# Substitutions in an antibody Fv designed against TsaE

The target is the tRNA threonylcarbamoyladenosine biosynthesis protein TsaE from Rhodobacterales.

Target sequence (residues cited without a prefix): MKEFILLNQTFETNSINEKEMAELARQIGQIIQFDDTLLLSGEIGAGKSYFCRKLIQSRQLYPEEVPSPTFTLVQTYETNSGEIWHVDLYRLTSAEALIELGLSEAFEEKICLIEWPDLALEIAPENALNLEILITSEQQRKVKFSWTCSNTWNKRIEAISKNFIAK

Starting Fv (heavy chain H: and light chain L:, each numbered sequentially): VH: EVQLQQSGPVLVKPGASVKISCKASGYRFTSSPIHWVRQSNGKSLEWIGRIVPASGEASYKHNFKDKASLTVDKSSSTAYMELHSLTSEDSAVYYCARRSFAYWGQGTTLTVSS VL: QAVVTQESALTTSPGETVTLTCRSSTGAVTTSNYANWVQEKPDHLFTGLIAGTTKRNPGVPARFSGSLIGDKAALTITGAQTEDEAIYFCALKLGDNRVFGGGTKLTVL

Backbone model:
């Protein structure tokens, strides 16, 4: 019998600048597929929306503006490889609202990028990738990845990690 | 490894009710809706409905709204389907499934003998 | 009520490419219908192959692929093998419902 909850994997980048953050977002965007979920945490101004914007734009044939979904809760984007839901839970105060947004179904059907994910953690799929963006200086960040679904993420993150380890 | 273990076969009279269980293991039970599907005559599949374990919210195909009741017990990671007012037309194999039908239980055979 | 239609039976040979199709009575199948493909082997052994039109589930052999062809969803088996002999169901999201096709019996001779 496989023990499900006991294994967590992590990877942390070095301090990276805005250009490197955009490249990281592009590389993550090229490997995620239908029904993958990214859960983004970090302080206000850490770069969650910037990361999401660069990821979404990297998958569009005709890149468009990607406004913050803080007020609309959900913004959707059609791409060649599936629909992306960009979701910001900052203003929500109850988990019940997540069902009304349709997130349980969306996790099975779409690429989901969730900012401020705390209310969604209970319903998030086991294949979710957690990203925490940490401010290290005014113009630099670290990104801490963590996941429990090793079959989904180990090889993907290993391939990307080679570009973001200290030199 | 993900497993959905269903309760055993059931033989009942017309008019009875039955409760079929689906015990989940190998993943966080609240992370995925549980779908229920039946297969009649070894051929056609019918979607019955689904339940969201975190909230207990269920939705049903219209023709099953009065036939089926979906519930969960989060403490035992078990989903249940109760079937009401059974007739011989309800004789089928009933399945639970998750993750866009990627993972299926082994099935529960229901026989309604008139 | 919406109907999902599949070929009732197809025959292929080992090494051949075969395509199964999935049509909706409500109109053309698009990615918004989230086509799923499920394999049934003897003794009620169900395995999900494809989700969301194109995504292969973990552990599914690369010879299985999903696509849209014209107004239908399609499952293509490139280089069929004898163990691929099974019944294949598609399911479409139509409105709030999931609707299964009648299944295609694939014979590999």
């Amino acid at each position: 019998m496989k023990e499900f909850i006991l294994l967590n994997q992590t990877f942390e980048t070095n301090s990276i600048n805005e250009k490197e953050m955009a490249e990281l977002a592009r590389q993550i965007g090229q490997i995620i597929q239908f029904d993958d979920t990214l859960l983004l945490s970090g302080e206000i101004g850490a770069g969650k929306s910037y990361f999401c914007r660069k990821l979404i734009q990297s998958r569009q044939l005709y890149p468009e503006e990607v406004p913050s979904p803080t007020f609309t809760l959900v913004q959707t984007y059609e791409t060649n490889s599936g629909e992306i839901w960009h979701v910001d839970l900052y203003r929500l105060t109850s988990a019940e609202a997540l069902i009304e947004l349709g997130l349980s179904e969306a996790f099975e059907e779409k690429i989901c990028l969730i900012e401020w994910p705390d209310l969604a953690l209970e319903i998030a799929p086991e294949n979710a990738l957690n990203l925490e963006i940490l401010i290290t200086s005014e113009q630099q960040r670290k990104v801490k990845f963590s996941w429990t679904c090793s079959n989904t993420w180990n090889k993907r993150i290993e391939a990307i990690s080679k570009n973001f380890i200290a030199k | 490894e993900v497993q959905l273990q269903q309760s055993g076969p059931v033989l009942v009279k017309p008019g009875a009710s039955v409760k079929i269980s689906c015990k989940a293991s190998g993943y966080r039970f609240t992370s995925s809706p549980i779908h229920w599907v039946r297969q009649s005559n070894g051929k056609s599949l019918e979607w019955i409905g689904r339940i969201v374990p975190a909230s207990g919210e269920a939705s049903y195909k219209h023709n099953f709204k009065d036939k089926a009741s979906l519930t969960v017990d989060k403490s035992s990671s078990t989903a249940y389907m109760e079937l009401h007012s059974l007739t011989s037309e309800d004789s089928a194999v009933y399945y639970c499934a998750r993750r866009s039908f990627a993972y299926w239980g082994q099935g529960t055979t229901l026989t309604v003998s008139s | 009520q919406a109907v999902v239609t599949q070929e009732s039976a197809l025959t292929t040979s080992p090494g051949e490419t075969v395509t199964l199709t999935c049509r909706s009575s409500t109109g053309a199948v698009t990615t918004s219908n989230y086509a799923n493909w499920v394999q049934e082997k003897p003794d009620h052994l169900f395995t999900g192959l494809i989700a969301g039109t194109t995504k292969r589930n973990p552990g599914v052999p690369a010879r299985f692929s999903g696509s849209l062809i014209g107004d239908k969803a399609a499952l293509t088996i490139t280089g069929a093998q004898t163990e691929d002999e099974a019944i294949y169901f598609c399911a479409l999201k139509l409105g709030d419902n999931r609707v299964f096709g009648g299944g295609t019996k694939l014979t590999v001779l």

All structures and changes in binding described here are computed predictions, not measurements.

## Round 1: H:Ser31Gly

The H:Ser31Gly variant is predicted to be a weaker binder than the starting design. In CDR-H1, serine hydrogen-bonds to Glu126, whereas glycine only grazes the stretch from Glu122 to Glu126. H:Arg99 also loses its backbone hydrogen bond to Glu108. The missing hydroxyl and a more flexible loop are plausible causes, and serine stays.

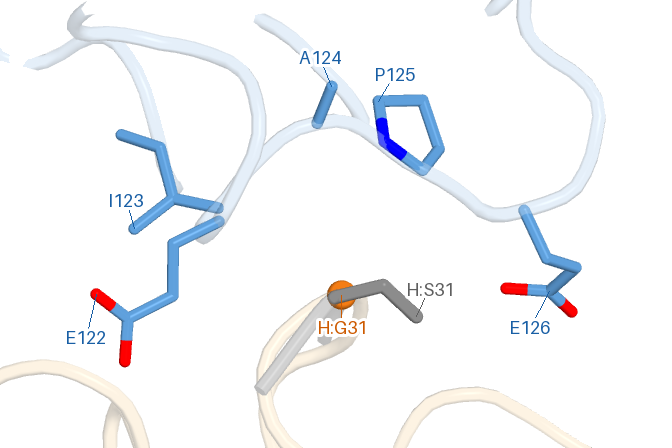
H:Ser31Gly beside Glu122 through Glu126, with the old side chain in gray, the new in orange and target residues in blue. Dashes in these pictures mark polar contacts in a single prediction; only those that persist from model to model count as bonds in the text.

## Round 2: H:Arg99Tyr

Predicted affinity for the H:Arg99Tyr variant goes down. This CDR-H3 arginine forms salt bridges with Asp35 and Glu126 and a backbone hydrogen bond to Glu108. Tyrosine offers only a hydrogen bond to Asn127, and H:Ser31 and H:Arg98 lose their hold on Glu126. A neutral ring seems a poor replacement for a cation among these carboxylates, so arginine remains.

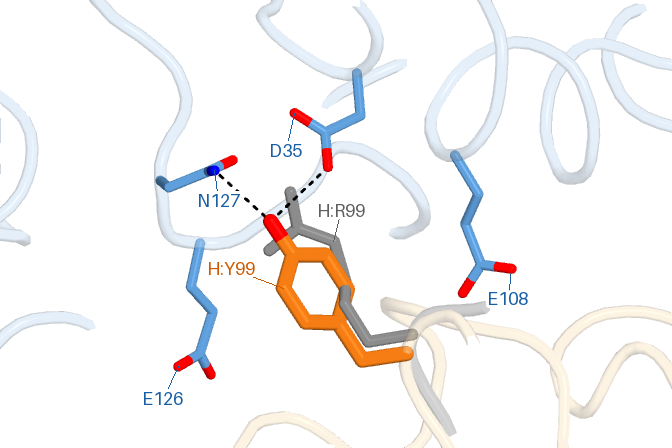
H:Arg99Tyr with Asp35, Glu108, Glu126 and Asn127.

## Round 3: H:Ala58Thr and L:Tyr34Asn

For H:Ala58Thr together with L:Tyr34Asn, the computed effect on binding is favorable. Position H:58, in CDR-H2, makes no lasting contact with the target as either residue. In CDR-L1, tyrosine lies against Phe34 and Glu109 and hydrogen-bonds to Lys110, while the smaller asparagine keeps only the Phe34 contact.

Elsewhere, H:His35 and the H:Ser100 backbone gain hydrogen bonds to Glu108, and H:Arg50 settles against Glu105, although H:Lys74 loses its salt bridge to Glu122. The heavy chain may sit better against this acidic helix, but neither substitution can be credited alone. Both enter the working design.

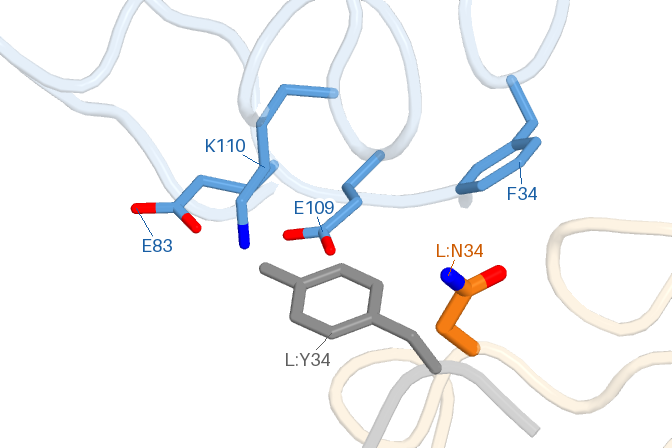
L:Tyr34Asn with target residues Phe34, Glu109 and Lys110.

## Round 4: H:Tyr27Lys

The H:Tyr27Lys substitution is predicted to reduce affinity sharply. The tyrosine only brushes Glu126, yet with lysine the complex cannot be modelled reliably. So slight a contact does not explain the result; the ring may instead support the shape of CDR-H1. Tyrosine is retained.

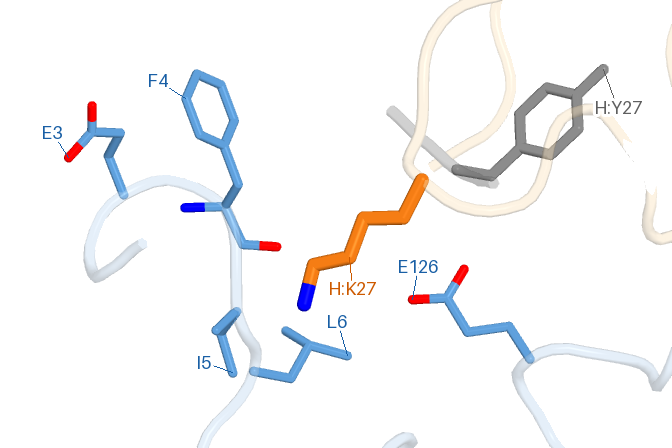
H:Tyr27Lys with Glu126 and target residues Glu3 through Leu6.

## Round 5: H:Arg99Ile

The H:Arg99Ile variant is predicted to show weaker binding than the working design. Arginine here makes a salt bridge to Asp35 and a backbone hydrogen bond to Glu108. Isoleucine makes neither and merely skims Glu108, probably because it lacks both the reach and the charge. It is not adopted.

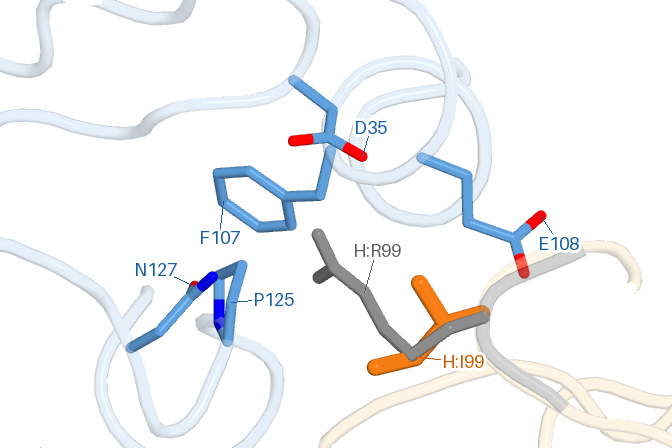
H:Arg99Ile with Asp35, Phe107, Glu108 and Asn127.

## Round 6: H:Ala54Val

The H:Ala54Val change is predicted to be about neutral for binding. Alanine in CDR-H2 is just within reach of Ile123, and valine fits against both Ile99 and Ile123. However, H:Arg28 loses its hydrogen bond to the Glu122 backbone, which may offset the added hydrophobic contact. The working design keeps alanine.

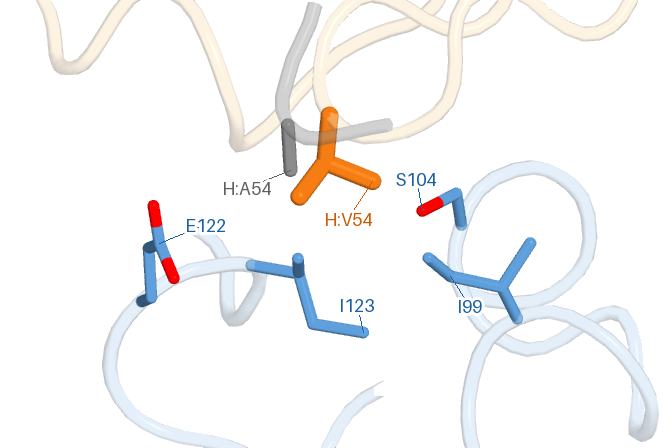
H:Ala54Val with Ile99, Ser104, Glu122 and Ile123.

## Round 7: L:Lys55Ile

Set against the working design, the L:Lys55Ile variant is modelled as a far weaker binder. This CDR-L2 lysine lies along Gln33, Phe34 and Asp35, hydrogen-bonds to the Phe34 backbone and forms salt bridges with Asp35 and Asp36. With isoleucine, no dependable binding geometry emerges. Pairing with the aspartates appears to matter much more than any repulsion from nearby Arg156, and lysine stays.

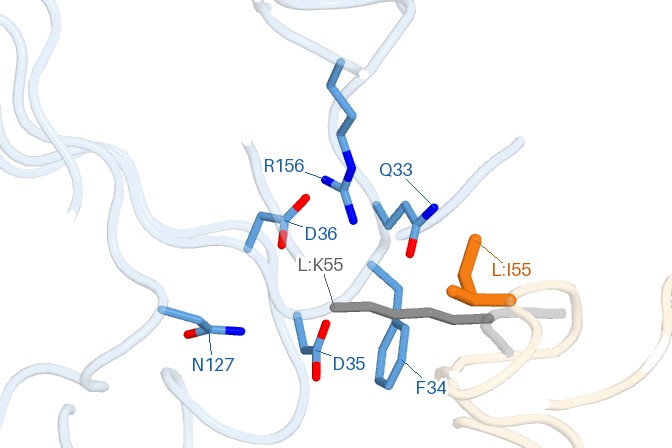
L:Lys55Ile with Gln33, Phe34, Asp35, Asp36 and Arg156.

## Round 8: H:Thr30Leu

Predicted affinity for the H:Thr30Leu variant goes up. Threonine in CDR-H1 touches Glu122 and hydrogen-bonds to its backbone. Leucine rests on Ile123 instead, and its own backbone hydrogen-bonds to Ser104. H:Pro33 and H:Val52 gain contact with Glu105, and H:Ala54 with Ile99, while a few contacts go, including the H:Arg28 bond to the Glu122 backbone.

A likely reading is that leucine covers a hydrophobic spot on this largely acidic face and seats the loop better. It joins the working design.

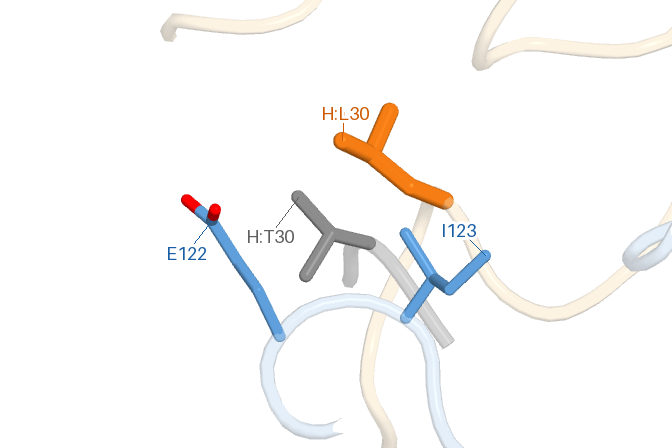
H:Thr30Leu with Glu122 and Ile123.

## Round 9: H:Arg99Lys and L:Leu94Ile

The computed verdict on H:Arg99Lys combined with L:Leu94Ile is unfavorable. Arginine now forms a salt bridge with Asp35, lies against Asp35 and Glu108, and hydrogen-bonds to Asn127 and the backbones of Asp35 and Phe107. Lysine preserves only the salt bridge, and H:Leu30 slips off Ile123. Position L:94, in CDR-L3, does not consistently touch the target before or after.

The broad guanidinium group probably supplies bonds that a single amine cannot, although the paired substitution leaves the cause open. Neither is kept.

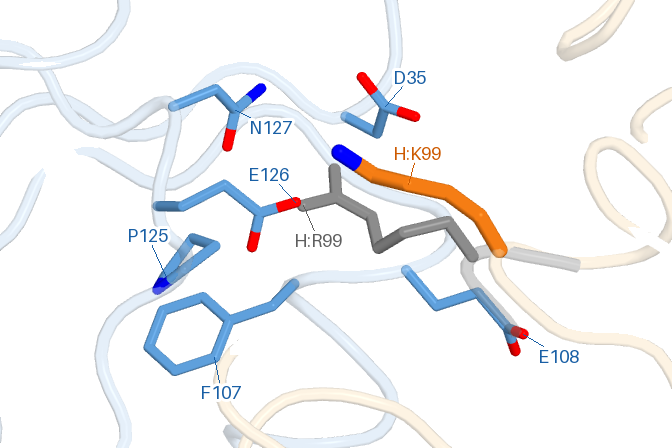
H:Arg99Lys with Asp35, Phe107, Glu108 and Asn127.

## Round 10: H:Arg99Lys and L:Asn34Tyr

Together, H:Arg99Lys and L:Asn34Tyr are predicted to reduce affinity greatly. Lysine now makes only glancing contact with Asp35, Glu108 and Asn127. The restored tyrosine trades contact with Phe34 for contact with Glu109 and hydrogen bonds to its backbone and to Lys110. Meanwhile, H:Leu30 loses Ser104 and Ile123, and H:Ser32 replaces H:His35 in bonding to Glu108.

The larger drop than in round 9 suggests that tyrosine interferes with heavy-chain seating, but no variant tests it alone. Both substitutions are dropped.

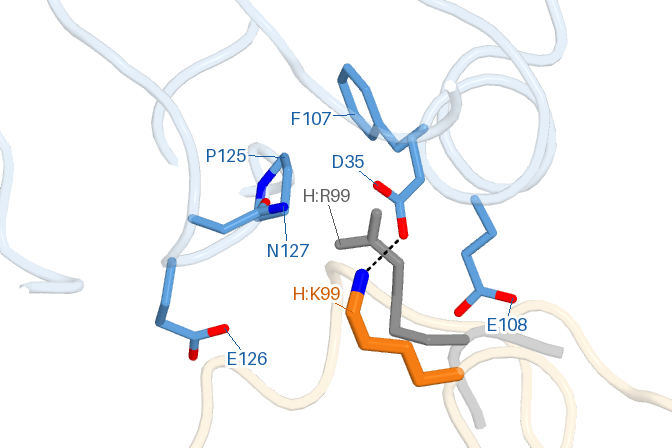
H:Arg99Lys with Asp35, Glu108, Glu126 and Asn127.

## Round 11: H:Arg28Phe and H:Tyr103Phe

The variant carrying H:Arg28Phe and H:Tyr103Phe is expected to show much weaker binding than the working design, and its placement on the target is uncertain. H:Arg28, in CDR-H1, hydrogen-bonds to the backbones of Leu121 and Ala124 and lies across Glu122 and Ile123. H:Tyr103, in CDR-H3, scarcely reaches Glu126. Phenylalanine has no side-chain donor, so losing the arginine is the likelier cause, though this is not isolated. Neither is carried forward.

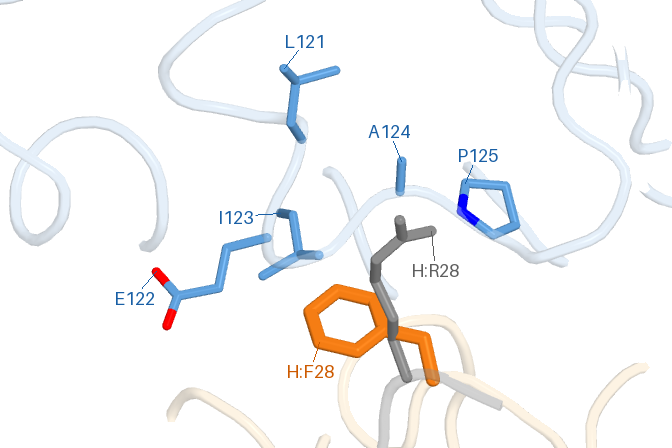
H:Arg28Phe beside Leu121 through Pro125, with the variant laid onto the earlier design's pose.

## Round 12: H:Arg99Thr

The H:Arg99Thr change is expected to hurt binding severely, and it yields no trustworthy model of the complex. Threonine is short and uncharged, so it probably cannot span Asp35, Phe107 and Asn127 as arginine does. With the tyrosine, isoleucine and lysine variants, this points to a need for length, charge and hydrogen-bond donors together. Arginine stays.

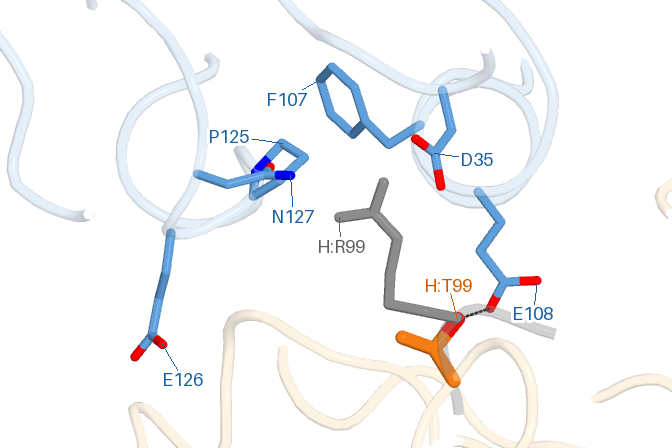
H:Arg99Thr with Asp35, Phe107, Glu108 and Asn127.

## Round 13: H:Ser31Leu

Compared with the working design, the H:Ser31Leu variant is predicted to be a weaker binder. Serine now nestles against Ile123 and Pro125; leucine keeps only Ile123, and the Fv shifts on the target. H:Arg28 moves a backbone-directed hydrogen bond from Leu121 to Glu122, and H:Leu30 loses its bond to Ser104. Since glycine also fares worse, the site seems to suit a small side chain better than a bulky one or none. Serine is retained.

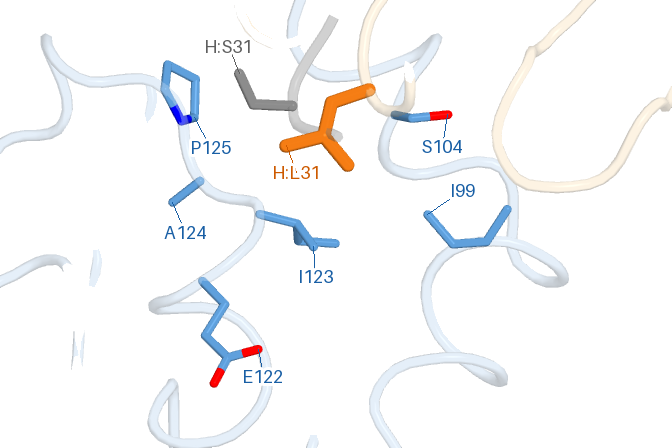
H:Ser31Leu with Ser104, Glu122, Ile123 and Pro125.

## Round 14: H:Leu30Arg

Predicted affinity for the H:Leu30Arg variant falls. Arginine gains a salt bridge with Glu122 but gives up the Ile123 contact and the backbone hydrogen bond to Ser104. H:Arg28 also loses contact with Glu122. As with threonine, engaging Glu122 from this position appears to be worth less than covering Ile123, so leucine remains.

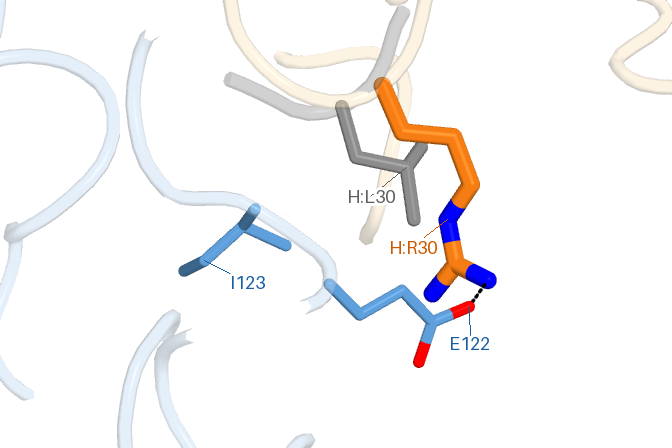
H:Leu30Arg with Glu122 and Ile123.

## Round 15: H:Tyr27Phe and H:Val52Ala

H:Tyr27Phe and H:Val52Ala, evaluated together, have an unfavorable predicted effect on binding. Phenylalanine brushes Glu126 just as tyrosine does. In CDR-H2, valine sits against Glu105, but alanine makes no sustained contact, and H:Arg98 also loses a salt bridge to Glu126. The shortened H:52 side chain is the more obvious suspect, though the effects cannot be separated. The working design is unchanged.

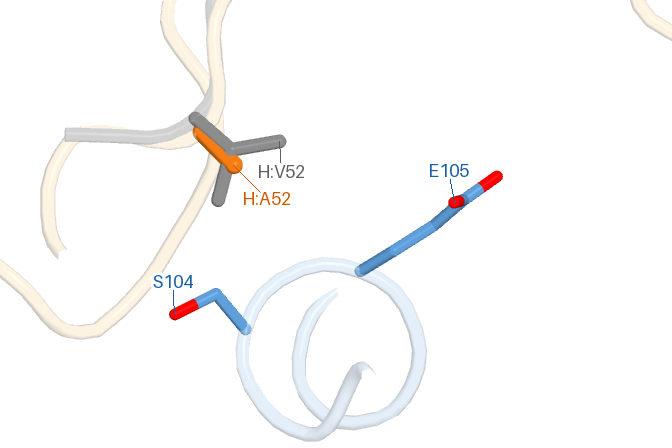
H:Val52Ala with Ser104 and Glu105.

## Round 16: H:Glu57Lys

The H:Glu57Lys substitution is predicted to enhance affinity. The CDR-H2 glutamate places a negative charge close to Glu105. Lysine touches Glu105 only lightly and forms no salt bridge, so the gain probably comes from removing repulsion and better matching the acidic surface. It is carried forward.

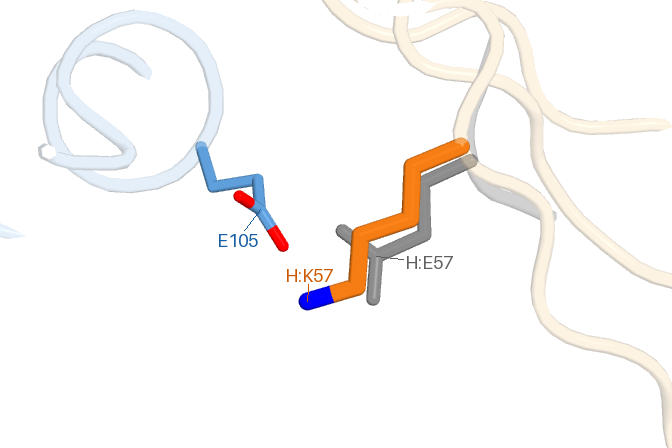
H:Glu57Lys with Glu105.

## The final design

The best design overall carries H:Thr30Leu, H:Glu57Lys, H:Ala58Thr and L:Tyr34Asn. It is predicted to bind far better than the starting Fv, and its interface is modelled with confidence.

Final sequence: VH: EVQLQQSGPVLVKPGASVKISCKASGYRFLSSPIHWVRQSNGKSLEWIGRIVPASGKTSYKHNFKDKASLTVDKSSSTAYMELHSLTSEDSAVYYCARRSFAYWGQGTTLTVSS VL: QAVVTQESALTTSPGETVTLTCRSSTGAVTTSNNANWVQEKPDHLFTGLIAGTTKRNPGVPARFSGSLIGDKAALTITGAQTEDEAIYFCALKLGDNRVFGGGTKLTVL

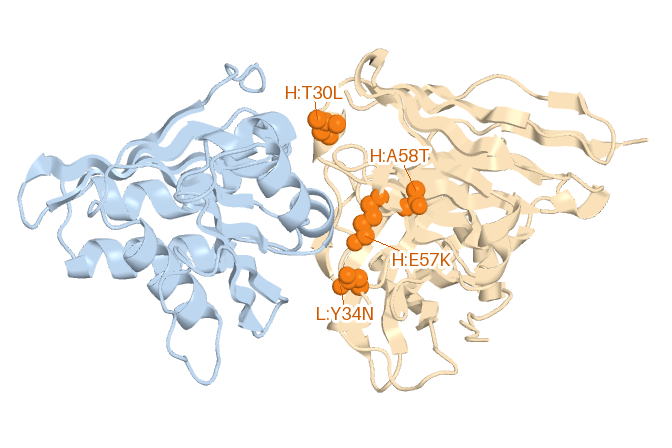
The whole final complex, with the target in pale blue, the binder in pale orange and side chains that differ from the start as orange spheres.

## What TsaE wants from a binder

The predictions favor positive charges placed against specific carboxylates: H:Arg99 and L:Lys55 at Asp35, H:Arg50 at Glu105, and L:Lys93 and L:Arg98 at Glu109. Of these, only H:99 and L:55 are tested by substitution, and every variant that replaces either fares worse. Hydrogen bonds complete the polar interface, from H:Arg28 to the Leu121 and Ala124 backbones and from H:His35 and the H:Ser100 backbone to Glu108.

Around Ile123, the models favor hydrophobic leucine at H:30 and small serine at H:31, while alanine and valine serve about equally at H:54. They also support keeping tyrosine at H:27 and, less certainly because the evidence comes from paired substitutions, valine at H:52 and asparagine at L:34.

The predictions argue against an acidic residue near Glu105, bulk at H:31, and neutral replacements for the cations at Asp35. They also caution against adding positive charge indiscriminately: lysine is favored at H:57, but lysine at H:27 and arginine at H:30 both lower predicted affinity.